Q: The target is the Hpt domain-containing protein from Litoreibacter albidus.

Target sequence: MTQTSAVQIGLERIKLRFLSQLDDKLDLLELQLDQLLIPQKRANAMRAIQAEAHKISGTAPVIGLPELGSVAATVDTAIAGLSASAMTESVTRRLQAQVELLLETGALAVQGMSPDQ

Starting minibinder: SREELELRLEIYREALRIYRRRARRREHRVAALREFLRRFRRGGGGGEAYREEREHRERAVERAERRLERKRAVLERIREQIERLEAALRRLR

Predicted starting complex, target first:
């Protein structure tokens, strides 16, 4: 095994690990998206969504996924400007649409980073 | 080289184990959401509030089903990669 090949294979392991971690975050986001509809759980759901979006926005550009990072940052910023008590139905639906876009963008990234020989 | 193929195979087998667990968890979540919707529909009701809640639950099931399909697609690609690596190793023997 050459030193260059070992580096390439190591990067491949890192990318697969990142994809696994991203996929876990998407599952958590989906769970919290459903919780936004429940007034008693909305504040916690917003905080959990913001925390995951913040993590994605910080890591996605580093691994070559700037569009995912941008979509995640939009969700993070949108929640930073809100409180659960200010959540009207129209504001909640807009946030849900933004989170759904993040979920779709992340899913395509997971799917697109699966290596093809 | 054989060493490179063996290391890649190890990496992809690990990924397969992880994604199998994710797909199984997603299957359980889809089943739970379908059961919740089924019970909600059995309770019945009318009017806009019932219809809106039913539609929200229907969208949740659809989202979960799409994510399960995507996880299964990732699993299939990982399996295909493993098969290619195994075939390449057999050619070196």
């Amino acid at each position: 095994m050459t030193q260059t090949s070992a580096v390439q294979i190591g990067l491949e392991r890192i990318k697969l690990r990142f994809l696994s971690q991203l996929d876990d975050k998407l599952d958590l986001l989906e769970l919290q998206l459903d919780q936004l509809l429940i007034p008693q759980k909305r504040a916690n759901a917003m905080r959990a969504i913001q925390a995951e979006a913040h993590k994605i926005s910080g890591t996605a550009p580093v691994i070559g996924l700037p569009e995912l990072g941008s979509v995640a940052a939009t969700v993070d910023t949108a929640i930073a400007g809100l409180s659960a008590s200010a959540m009207t139905e129209s504001v909640t639906r807009r946030l849900q649409a933004q989170v759904e876009l993040l979920l779709e963008t992340g899913a395509l990234a997971v799917q697109g980073m699966s290596p093809d020989q | 080289s054989r060493e490179e193929l063996e290391l890649r195979l190890e990496i992809y087998r690990e990924a397969l184990r992880i994604y199998r667990r994710r797909a199984r968890r997603r299957e359980h979540r889809v089943a739970a959401l379908r059961e919740f919707l089924r019970r909600f529909r059995r309770g019945g009701g009318g009017g806009e509030a019932y219809r809106e809640e039913r539609e929200h639950r229907e969208r949740a099931v659809e989202r979960a089903e799409r994510r399960l399909e995507r996880k299964r697609a990732v699993l299939e690609r990982i399996r295909e990669q493993i098969e290619r690596l195994e075939a390449a190793l057999r050619r070196l023997r």

A: Every structure and every effect on binding described here is a computational prediction, not a measurement.

Q: Binder A64, in helix 2, grazes target E30. Is the design predicted to bind worse after A64->H?

A: Yes, worse, so the starting design remains the parent sequence. Histidine also just brushes E30, while binder R70 loses contact with target A107, a possible indirect cost.

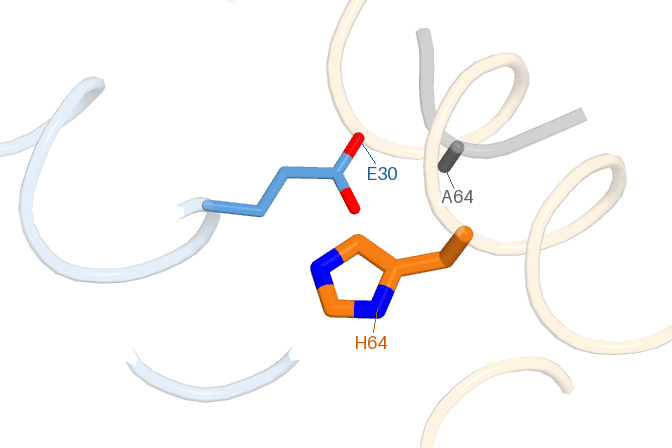
A64->H beside target E30, with the old side chain gray, the new one orange and target residues blue. Here and below, any dashes link polar atoms that lie close in one sampled model; only those that persist from model to model count as bonds in the text.

Q: Binder R22, in helix 1, hydrogen-bonds to target S20 and forms a salt bridge with D24. Is the R22->K variant expected to bind more tightly?

A: Yes, far more tightly, and it becomes the parent sequence. Lysine keeps those bonds, though binder R25 loses its bridge to D24. The shorter side chain may fit better, but the contacts don't explain so large a gain.

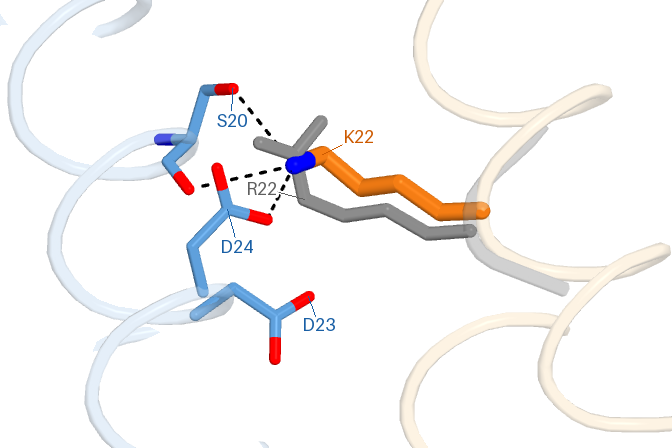
R22->K with target S20, D23 and D24.

Q: Binder Y19, in helix 1, lies against target L19, S20 and D23, hydrogen-bonding to D23. Is Y19->M predicted to strengthen or weaken binding?

A: Neither; predicted binding stays about the same, and tyrosine stays. Methionine touches only D23, but binder K22 gains a salt bridge there, which may compensate.

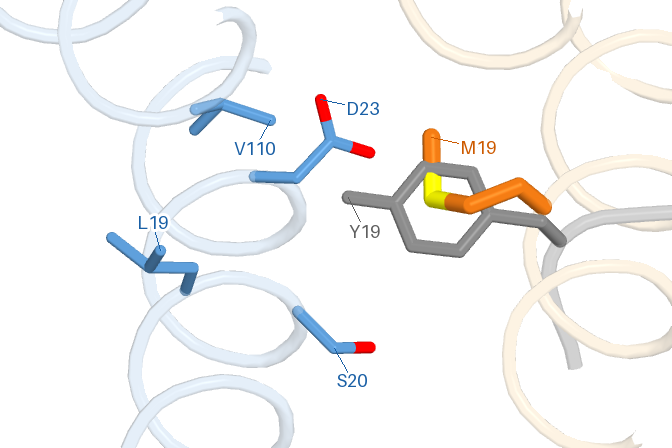
Y19->M with target L19, S20, D23 and V110.

Q: Binder R8 touches target I9 and pairs with E12, while binder A73 grazes target Q111. Is predicted binding preserved with R8->K and A73->S?

A: Yes, essentially preserved, and neither swap is kept. Lysine still touches I9 and serine grazes Q111. The E12 salt bridge disappears, suggesting it is dispensable.

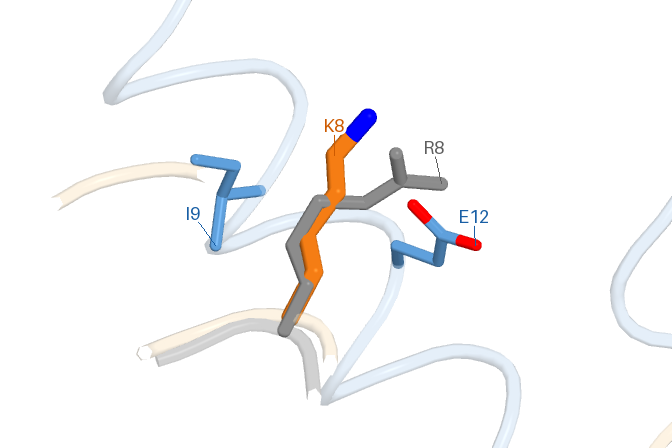
R8->K with target I9 and E12.

Q: Binder R29 forms salt bridges with target E30 and D34, and binder K71 with target D23 and D27. Is modelled binding worse after R29->E and K71->L?

A: Yes, far worse, so both are dropped. Glutamate makes no lasting contact, and leucine merely rests against D23. Removing two positive charges from this acidic surface probably hurts, though their effects can't be separated.

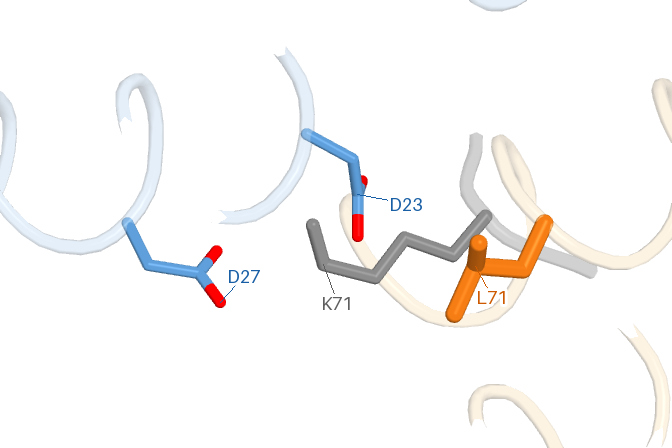
K71->L with target D23 and D27.

Q: Binder E3 skims target M1, and binder R77 hydrogen-bonds to the backbone of target Q111. Are E3->L and R77->H expected to tighten binding?

A: No, it stays about as tight, and the parent sequence stands. Leucine has no stable partner, while histidine hydrogen-bonds to target S114, perhaps an even trade.

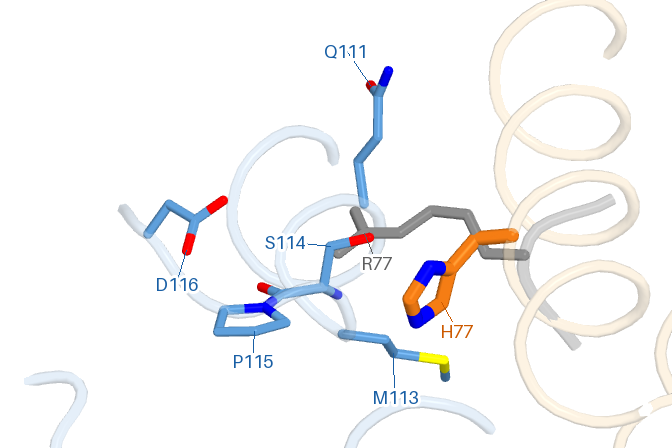
R77->H with target Q111, S114 and nearby residues.

Q: Is E3->D alone, at that light contact with target M1, predicted to strengthen or weaken binding?

A: Neither, so it isn't kept. The shorter acid still skims M1, suggesting a peripheral position.

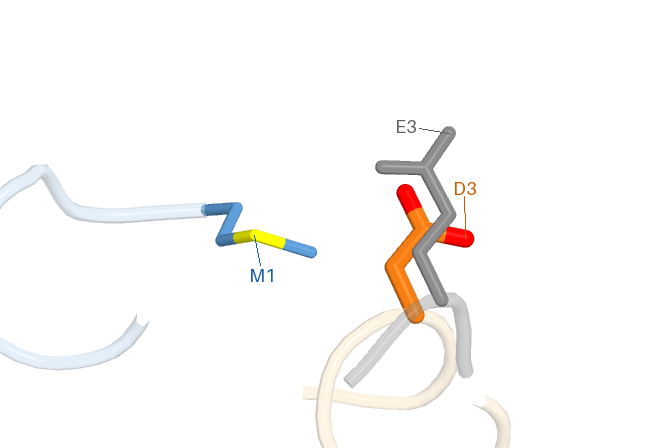
E3->D beside target M1.

Q: In helix 2, binder R63 touches target L33 and bridges to D34 and E100, while binder I78 has no regular target contact. Is predicted binding preserved with R63->K and I78->H?

A: Preserved and improved, giving a new parent sequence. Lysine keeps only the D34 bridge, and histidine grazes target L16. The binder shifts, its R67 gaining a bridge to target E30 and its R70 one to target D23. This repositioning may explain the gain, which belongs to the swaps jointly.

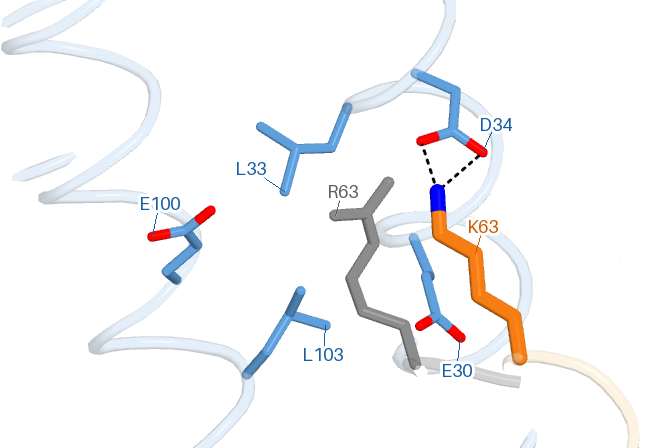
R63->K with target E30, L33, D34 and E100.

Q: Binder R70 and K71 both pair with target D23 and D27, and R70 also lies against target L26, A107, V110 and Q111. Is computed binding worse after R70->I and K71->F?

A: Yes, far worse, and both are discarded. Isoleucine touches A107 and Q111, and phenylalanine touches D23 and V110. Hydrophobic contact apparently can't replace the charge pairing here.

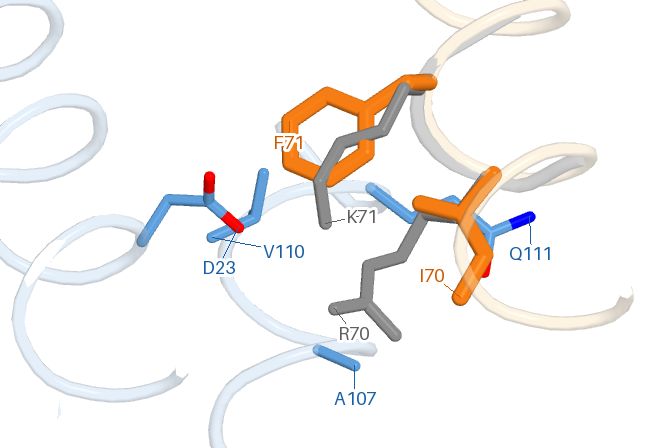
R70->I and K71->F with target D23, A107, V110 and Q111, the old binder overlaid on the new pose.

Q: Binder Y19 now touches target S20 and hydrogen-bonds to D23. Is Y19->M expected to bind more tightly in this parent sequence?

A: No, far less tightly, so tyrosine remains. Methionine has no persistent contact, and binder R70 loses its bridge to D23. The same swap was neutral earlier, so the shifted binder may depend more on tyrosine.

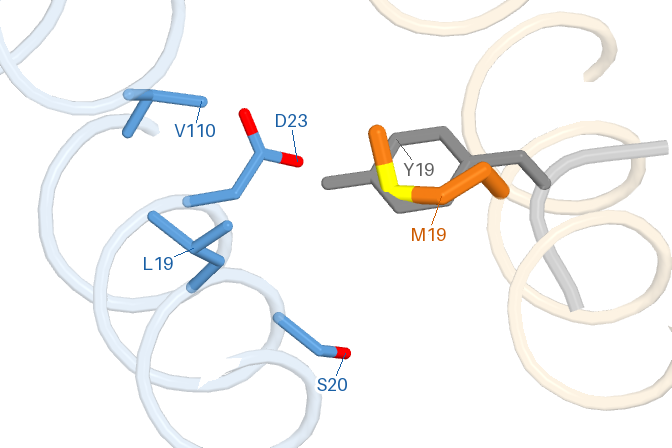
Y19->M with target L19, S20, D23 and V110.

Q: Binder K22 bonds to target S20 and D24, and binder K71 to target D23 and D27. Are K22->L and K71->H predicted to strengthen or weaken binding?

A: Predicted to weaken it greatly, so both lysines stay. Leucine only touches D23, histidine has no steady partner, and the binder shifts. Leucine and a mostly neutral histidine probably can't satisfy these aspartates.

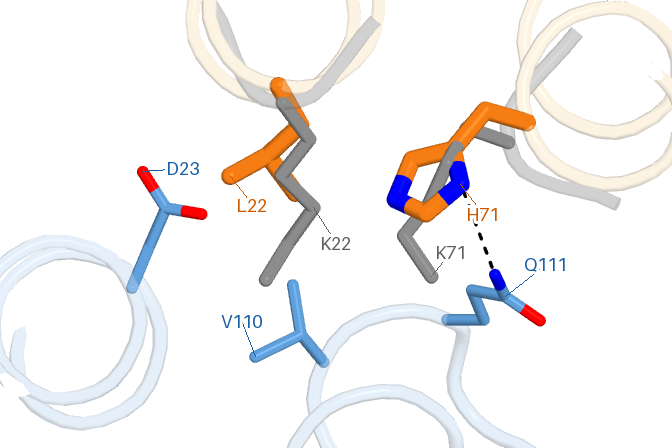
K22->L and K71->H with target D23, V110 and Q111, the old binder overlaid on the new pose.

Q: Binder I11 touches target R13, and binder R70 bridges to target D23 and D27 amid broad packing. Is predicted binding preserved with I11->L and R70->E?

A: Yes, essentially preserved, though neither is adopted. Glutamate touches only target Q111, while leucine reaches target E12, R13 and L16. Either that wider contact offsets the charge reversal, or binder R70 matters less than its contacts suggest.

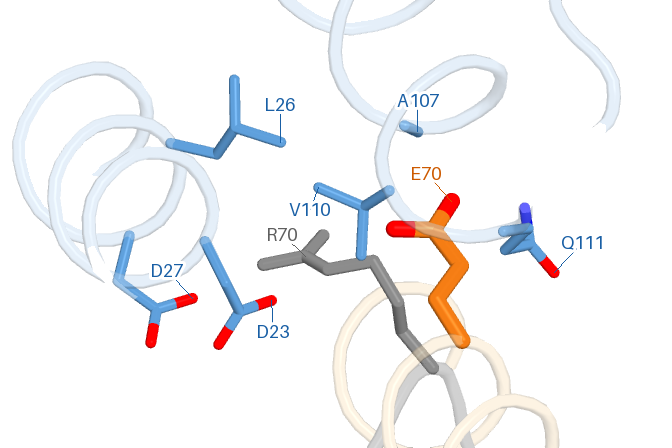
R70->E with target D23, L26, D27, A107, V110 and Q111.

Q: Binder E10 grazes target R13, and binder Y19 sits against target S20 and D23. Is modelled binding worse after E10->D and Y19->E?

A: Yes, worse, and the parent sequence stands. Aspartate loses touch with the target, and glutamate only hydrogen-bonds to S20. Replacing a ring with a negative charge near D23 is a plausible cause, though it isn't isolated.

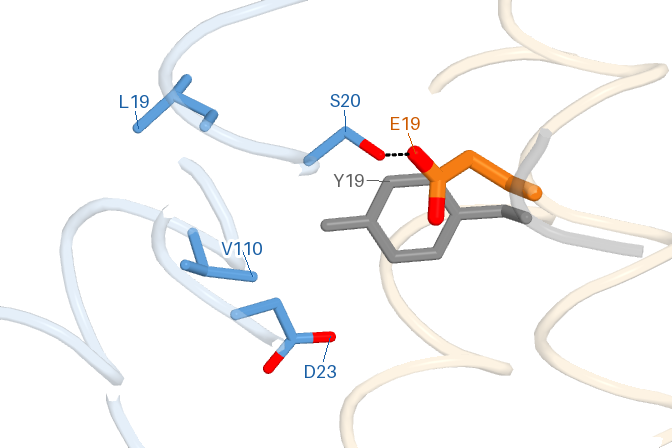
Y19->E with target L19, S20, D23 and V110.

Q: Binder E14, in helix 1, pairs with target R13. Is the E14->A variant expected to bind more tightly?

A: No, about as tightly, so glutamate stays. Alanine loses the salt bridge, which apparently contributes little.

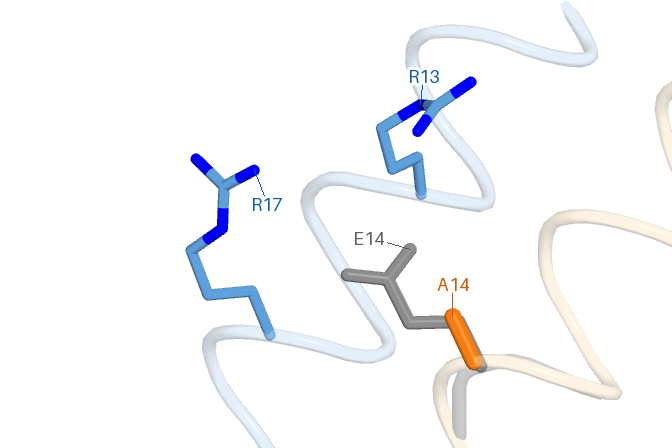
E14->A with target R13 and R17.

Q: At the binder's N terminus, S1 brushes target M1, while binder E4 touches target M1, S5 and I9. Are S1->G and E4->D predicted to strengthen or weaken binding?

A: Neither, and they aren't carried forward. Both positions lose M1, but aspartate keeps the hydrogen bond to S5 and the contact with I9, which may suffice.

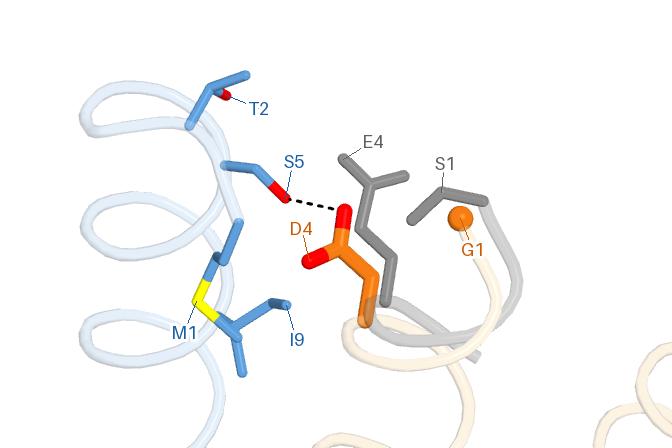
E4->D and S1->G with target M1, T2, S5 and I9.

Q: In helix 1, binder R8 touches target I9 and bridges to E12, and binder R26 bridges to target D27. Is predicted binding preserved with R8->Y and R26->A?

A: Preserved and improved, making this the parent sequence. Tyrosine lies against I9 and E12, while alanine makes no lasting contact. The ring's packing may outweigh the lost bridges, but neither swap is tested alone.

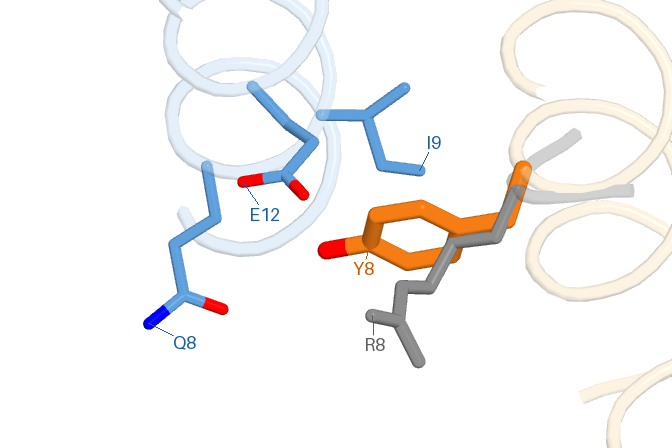
R8->Y with target Q8, I9 and E12.

Q: Binder L7 touches target I9, and binder K22 bonds to target S20 and D24. Is computed binding worse after L7->W and K22->R?

A: Yes, worse, so neither is kept. Tryptophan adds contacts with target M1 and A6, and arginine matches lysine's. The contacts don't explain the loss. It fits the earlier preference for lysine, though tryptophan may contribute.

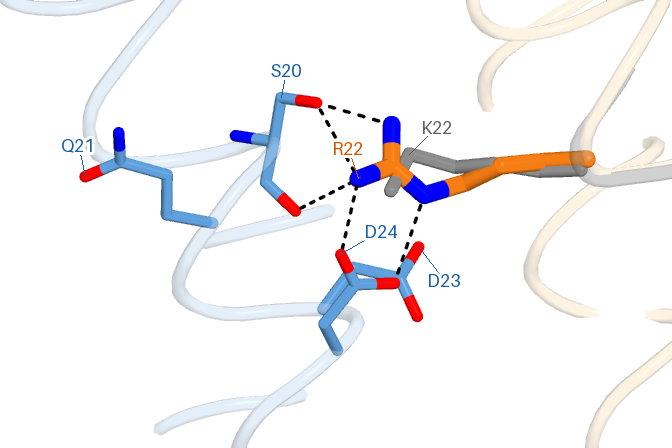
K22->R with target S20, Q21, D23 and D24.

Q: Which design comes out best overall?

A: The one carrying R8->Y, R22->K, R26->A, R63->K and I78->H. It is predicted to bind far better than the start, with a confidently modelled interface.

Final sequence: SREELELYLEIYREALRIYRRKARRAEHRVAALREFLRRFRRGGGGGEAYREEREHRERAVEKAERRLERKRAVLERHREQIERLEAALRRLR

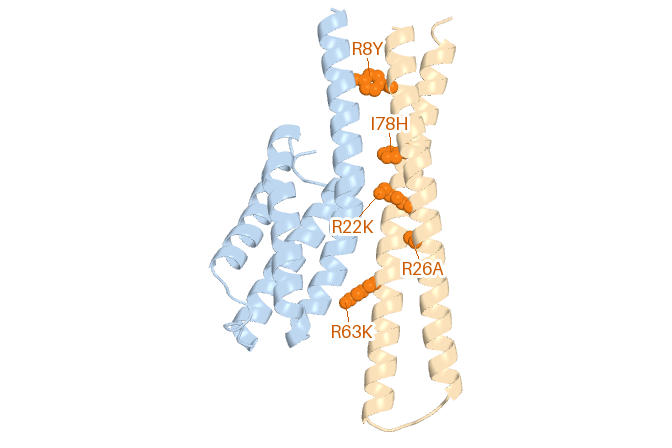
The final complex, with the target pale blue, the binder pale orange and side chains that differ from the start as orange spheres.

Q: What does this target want from a binder?

A: The predictions favor well-placed positive charges along the target's acidic stretch of D23, D24, D27, E30 and D34. Lysine at binder position 22, meeting target S20 and D24, is the clearest single gain. Binder K63, R67, R70 and K71 cover the other acids. Every variant replacing K71 fares far worse, though always alongside another swap, whereas R70 can be lost when I11->L accompanies it.

They also favor tyrosine at binder position 19, against target S20 and D23, especially once the binder has shifted. Hydrophobic and aromatic binder residues L7, Y8, I11 and Y12 cover target I9, E12, R13 and L16, while binder V74 meets target V110 and Q111. Binder positions 1, 3 and 14 tolerate the swaps tried.

The predictions argue against stripping positive charge from around target D23 and D27 in favor of hydrophobic side chains, against an acid at binder position 19, and against histidine at binder position 64.